The binder covered a patch of strands and neighbouring loops on a bacterial DUF4313 domain-containing protein. The strands presented mostly tyrosines and aliphatic side chains, along with an arginine, while the loops mixed polar groups with a valine and a phenylalanine. All structures and outcomes here came from a structure prediction model rather than from measurement, and real binding may differ.

Target sequence: MDITFAIVRAENADYLCHHANGIYVDVSNPMRTFVAGEDKFRLIEPDRSLERKEYRFRGQNCYLVPRFYANGWLALLLQSVEDESEYIVLSVNLEEMDALGLPDRTFIDVNHYPDAMAFLSANGLATDSGYKRRSGFVEYPMVMLNLALIYQHFPKTFQEADIDCF

Starting nanobody sequence: EVQLVESGGGLVQAGGSLRLSCAASGFTVGNENMDWYRQAPGKQRVVVASILTSGTTNYSNSVKGRFTISRDNAKNTVYLQMNSLKPEDTAVYYCAAKLRDIETLEHIDYWGQGTQVTVSS

Residues are numbered sequentially along each chain, not by an antibody scheme. At the start, the nanobody's CDR1 loop met target Asn111 and His112, and CDR2 reached from there to target Phe137 and Val138. CDR3 lay across the strands and extended to target Ser91 and Asp109. Each variant was made from the best design so far and compared with it.

The first swap, Ile102Trp in CDR3, was predicted to improve binding. Isoleucine had rested on target Tyr87, with a backbone hydrogen bond to target Arg67. Tryptophan gave up that bond but covered both Tyr87 and Val89, while binder Glu106 gained contact with target Tyr69 and Asn93. The broad indole ring probably suited this largely nonpolar surface, and the swap was carried forward.

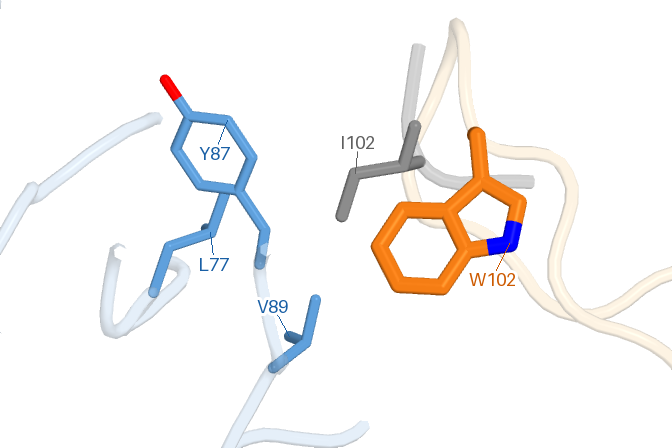
Ile102Trp is shown with the old side chain in gray, the new one in orange, and target Leu77, Tyr87 and Val89 in blue. Only one of the repeated predictions is pictured each time, with dashes for its possible hydrogen bonds; the text follows the consensus of the predictions, so the two can differ.

With Glu32Tyr in CDR1, predicted affinity decreased sharply. Glutamate had only grazed target His112 in the best design so far, yet the variant could not be placed reliably on the target. So light a contact did not explain so large a loss, and Glu32 stayed.

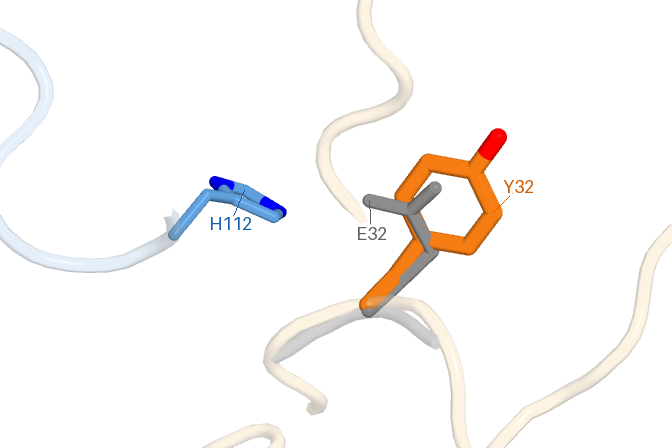
Glu32Tyr is shown beside target His112, with the variant laid onto the earlier design's pose.

Leu105Met in CDR3 brought a large predicted loss. Leucine had nestled against target Arg67, Tyr69 and Leu77, whereas methionine left the binding arrangement uncertain. Both are hydrophobic, which suggested that leucine's branched shape mattered as well as its greasiness.

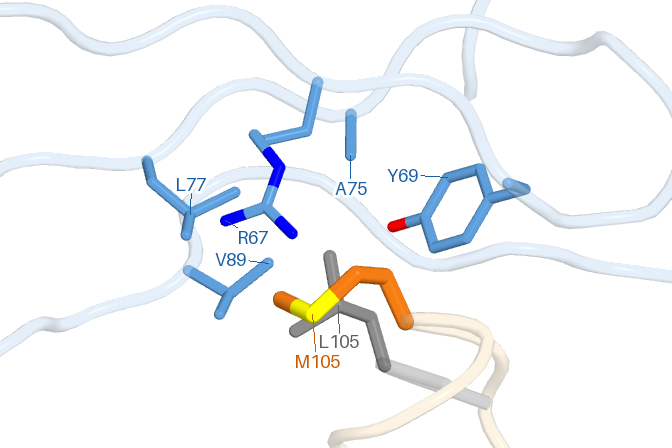
Leu105Met is shown among target Arg67, Tyr69, Ala75, Leu77 and Val89.

The variant Trp102Tyr+Leu105Ile was predicted to bind far more weakly. No dependable complex emerged to replace the contacts of Trp102 with target Tyr87 and Val89, or those of Leu105 with target Arg67, Tyr69 and Leu77. A smaller ring and a branch nearer the backbone could each have spoiled the fit, but their effects could not be separated.

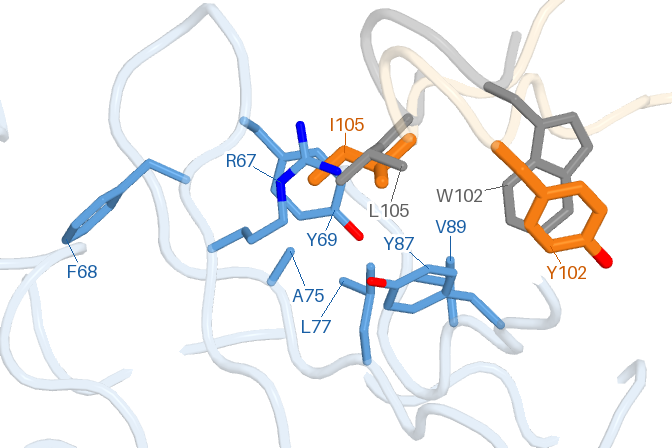
Trp102Tyr+Leu105Ile is shown against target residues including Arg67, Tyr69, Leu77, Tyr87 and Val89.

With Thr53Ile+Asn58His in CDR2, the modelled interface improved. Threonine had by then only brushed target Asn111 and His112, whereas isoleucine packed against both. His58 lay on target Phe137, as asparagine had, and binder Leu52 lost contact with target Val138. Extra nonpolar surface at 53 or a ring facing phenylalanine at 58 may have helped. Both swaps were kept.

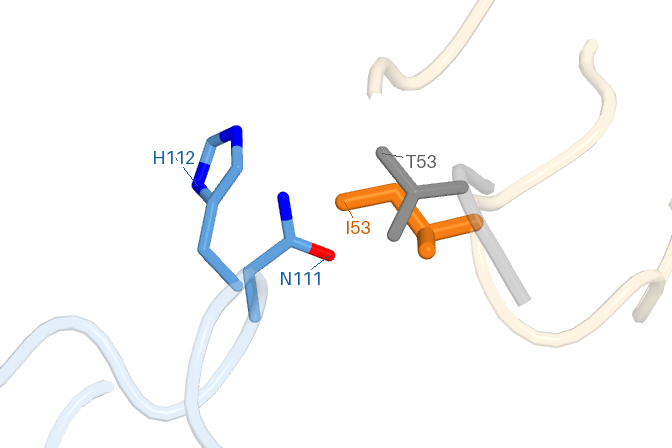
Thr53Ile is shown next to target Asn111 and His112.

His58Asp was predicted to impair binding severely. Aspartate still touched target Phe137, so a missing contact was not the explanation. More likely, a carboxylate that is costly to strip of water made a poorer partner for the phenyl ring than histidine did.

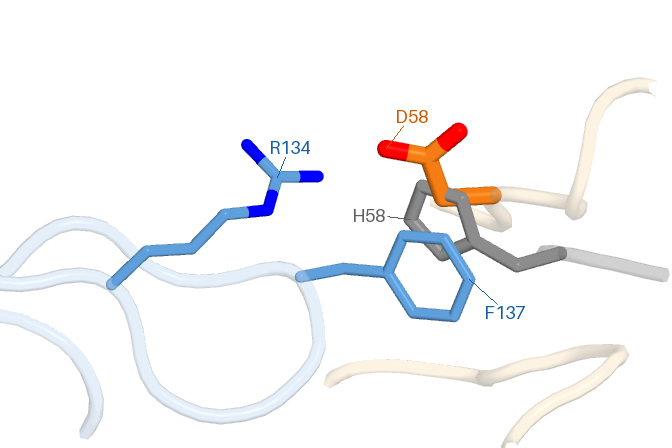
His58Asp is shown with target Arg134 and Phe137.

Predicted affinity fell steeply for Glu32His+Leu105Tyr. Glu32 had been hydrogen-bonded to target His112 at this stage, and Leu105 had occupied its site on the strands, but the variant found no convincing placement. Tyrosine may have been too bulky at 105, although removing the glutamate could also have contributed.

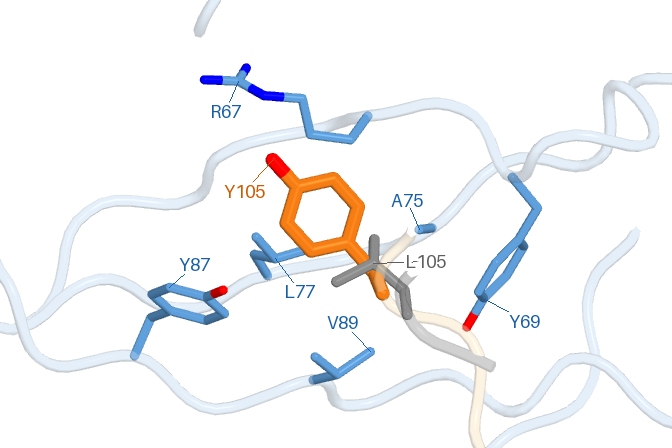
Leu105Tyr is shown among target residues including Arg67, Tyr69 and Leu77.

Asn33Pro in CDR1 gave a predicted loss. The asparagine's hydrogen bond to target Asn111 was replaced by proline packing against Asn111 and His112, and binder Ile53 lost its contact with Asn111. Proline cannot donate a hydrogen bond and restricts the backbone, costs that its packing apparently did not repay.

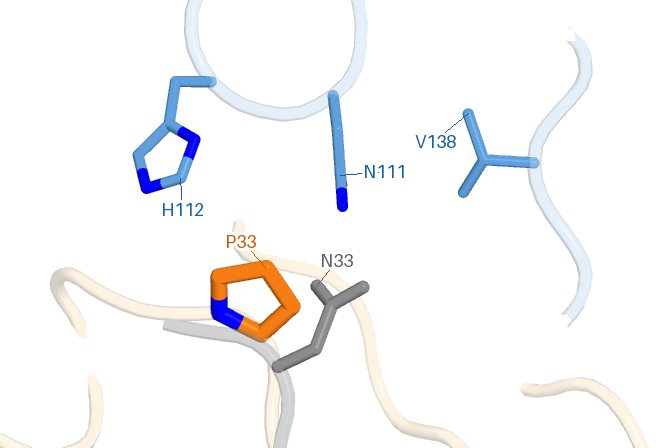
Asn33Pro is shown near target Asn111, His112 and Val138.

With Ser50Tyr in CDR2, the modelled interface deteriorated badly. The small serine had sat against target Phe137, and with tyrosine the nanobody's position became uncertain. Aromatic rings often pair well, but there was perhaps no room for another here.

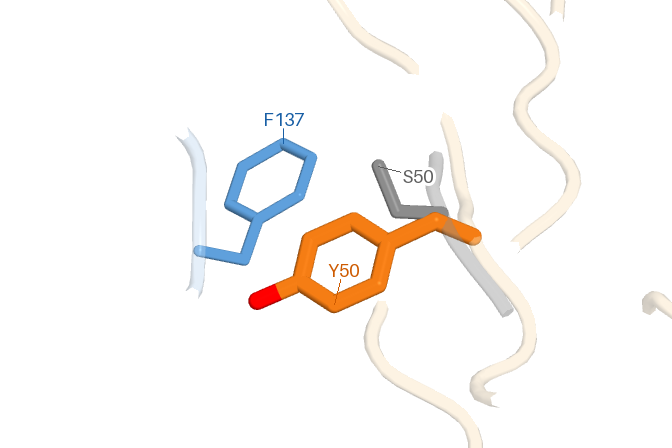
Ser50Tyr is shown beside target Phe137.

Leu52Val+Ile53Leu, also in CDR2, greatly decreased predicted affinity. Position 52 went from skimming target Phe137 to leaning on Asn111, while position 53 kept target His112 but lost Asn111. Farther away, binder Glu32 lost its hydrogen bond to target His112, and binder Arg100 lost its bonds to target Ser91 and Asp109. These conservative swaps may together have shifted how the whole nanobody sat.

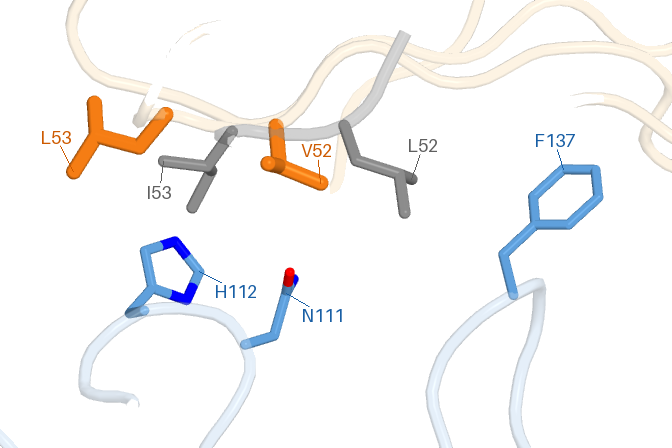
Leu52Val+Ile53Leu is shown with target Asn111, His112 and Phe137.

In CDR3, Arg100Leu+Glu106Arg produced a large predicted loss. Arg100 had lain on target Val89, hydrogen-bonded to the Ser91 backbone and formed a salt bridge with Asp109. Glu106 had touched target Tyr69 and hydrogen-bonded to Asn93. The variant had no trustworthy binding geometry, plausibly because one swap removed the polar bonds at 100 and the other reversed the charge at 106.

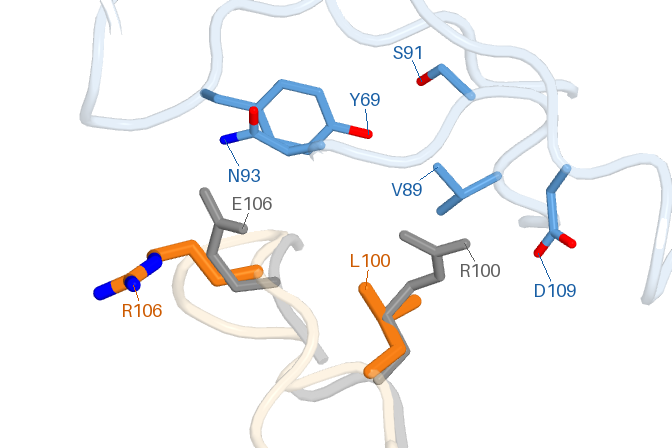
Arg100Leu+Glu106Arg is shown with target Tyr69, Val89, Ser91, Asn93 and Asp109.

The variant carrying Glu106His alone was predicted to bind much more weakly. Its placement was too uncertain for new contacts to be read. Glutamate's reach and hydrogen-bond-accepting oxygens probably suited target Tyr69 and Asn93 in a way that a rigid imidazole could not match.

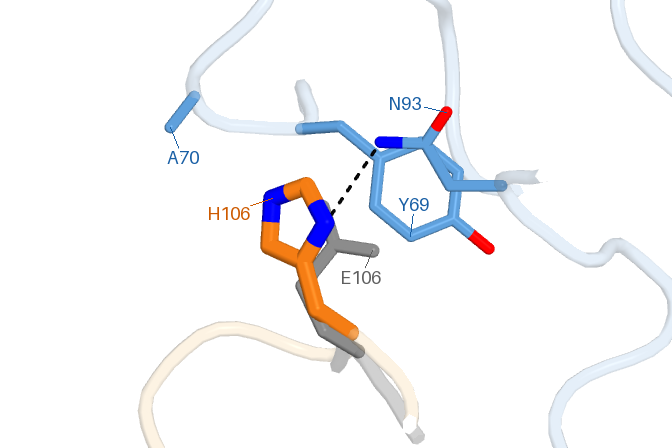
Glu106His is shown near target Tyr69, Ala70 and Asn93.

Arg100Tyr was predicted to impair binding greatly, and no well-defined complex resulted. Tyrosine could in principle cover target Val89, but it lacks the positive charge to pair with Asp109. Arginine's combination of a long nonpolar stem and a charged, hydrogen-bonding tip seemed hard to replace.

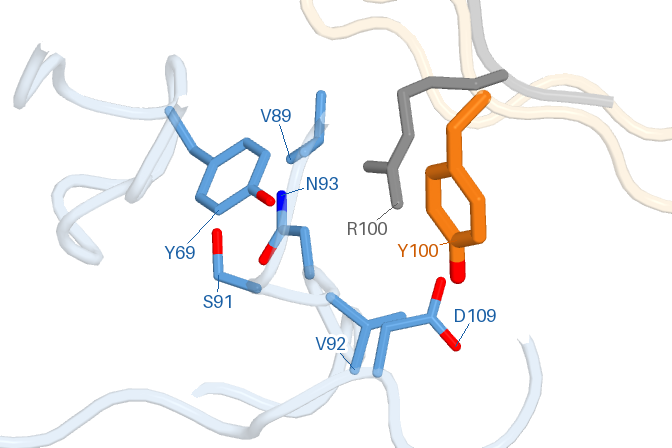
Arg100Tyr is shown among target residues including Val89, Ser91 and Asp109.

For Leu105Val, predicted affinity dropped sharply, with no reliable docking arrangement. The shorter valine may have failed to span target Arg67, Tyr69 and Leu77. Taken with the methionine result, this pointed to a site selective for both length and shape.

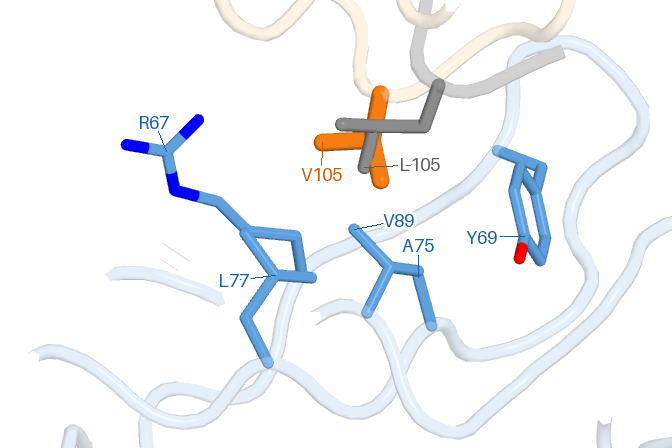
Leu105Val is shown against target Arg67, Tyr69, Ala75, Leu77 and Val89.

His107Phe in CDR3 yielded a predicted gain. Histidine had made only glancing contact with target Val92, Asp109 and His112, whereas phenylalanine settled against Val92 and His112. A slightly larger, nonpolar ring probably fitted better between the valine and the imidazole. This variant became the best design so far.

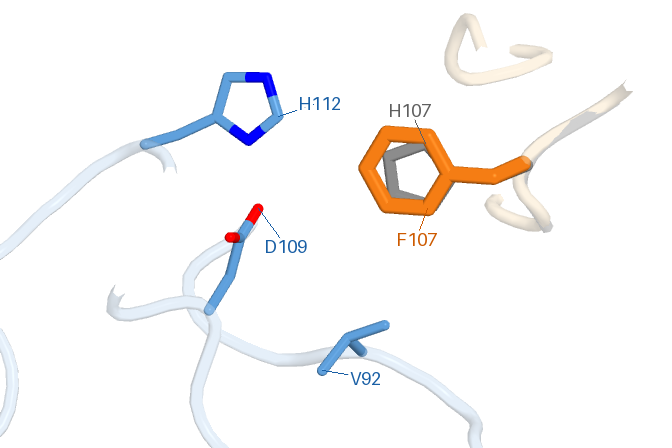
His107Phe is shown with target Val92, Asp109 and His112.

With Asn31Gln+Asn33Gly in CDR1, the modelled interface deteriorated greatly. Position 31 remained at the fringe of target His112, while glycine lost the hydrogen bond to target Asn111 and made no lasting contact. Binder Leu52 regained target Val138 without rescuing the design. The missing bond was a plausible cause, consistent with the proline variant, though Gln31 could not be excluded.

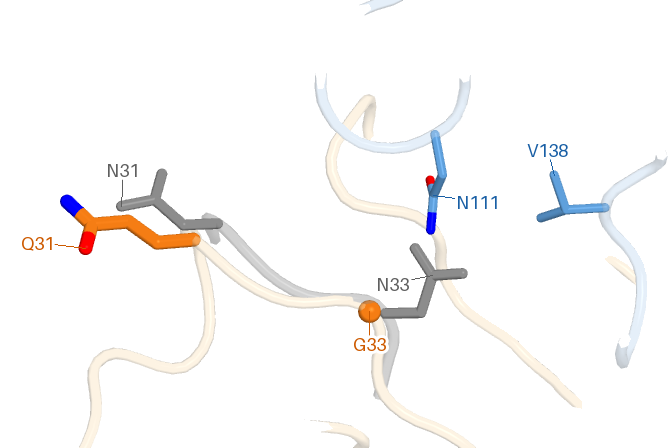
Asn31Gln+Asn33Gly is shown near target Asn111 and Val138.

His58Ala decreased predicted affinity. Alanine still touched target Phe137, but a methyl group offers less surface than a ring. The loss was milder than that seen earlier with aspartate, suggesting that a small neutral group was tolerated better than a negative charge. His58 was retained.

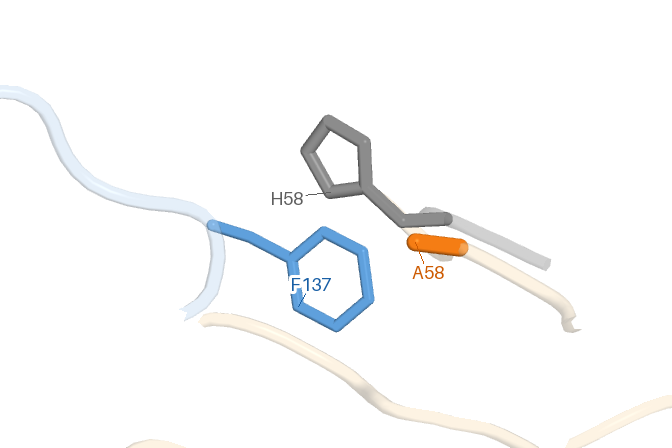
His58Ala is shown beside target Phe137.

The best design overall carried Thr53Ile+Asn58His+Ile102Trp+His107Phe. It was predicted to bind far more tightly than the starting nanobody, and its interface was modelled with confidence.

Final sequence: EVQLVESGGGLVQAGGSLRLSCAASGFTVGNENMDWYRQAPGKQRVVVASILISGTTHYSNSVKGRFTISRDNAKNTVYLQMNSLKPEDTAVYYCAAKLRDWETLEFIDYWGQGTQVTVSS

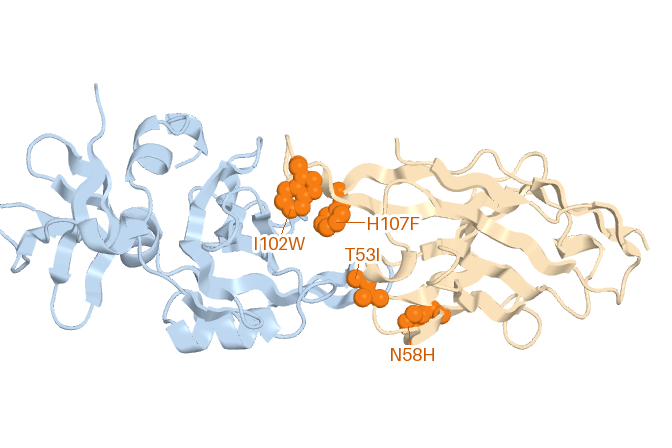
The whole final complex is shown with the target in pale blue, the binder in pale orange, and the side chains that differ from the start as orange spheres.

The predictions favored a binder whose CDR3 combined shaped hydrophobic packing with specific polar bonds. That meant tryptophan at 102 over target Tyr87 and Val89, leucine at 105 against target Arg67, Tyr69 and Leu77, and phenylalanine at 107 on target Val92 and His112. Arginine at 100 served target Ser91 and Asp109, and glutamate at 106 served target Asn93. In CDR1, they favored Glu32 and Asn33 as hydrogen-bond partners for target His112 and Asn111. In CDR2, they favored Ile53 on those same target residues, with a small Ser50, Leu52 and the His58 ring around target Phe137.

The changes to avoid, on the same predictions, were reshaping Leu105, replacing the polar partners at 32, 33, 100 or 106, adding bulk at 50, and putting a small or acidic side chain at 58. Even the mild-looking pair of aliphatic swaps at 52 and 53 carried a large predicted cost.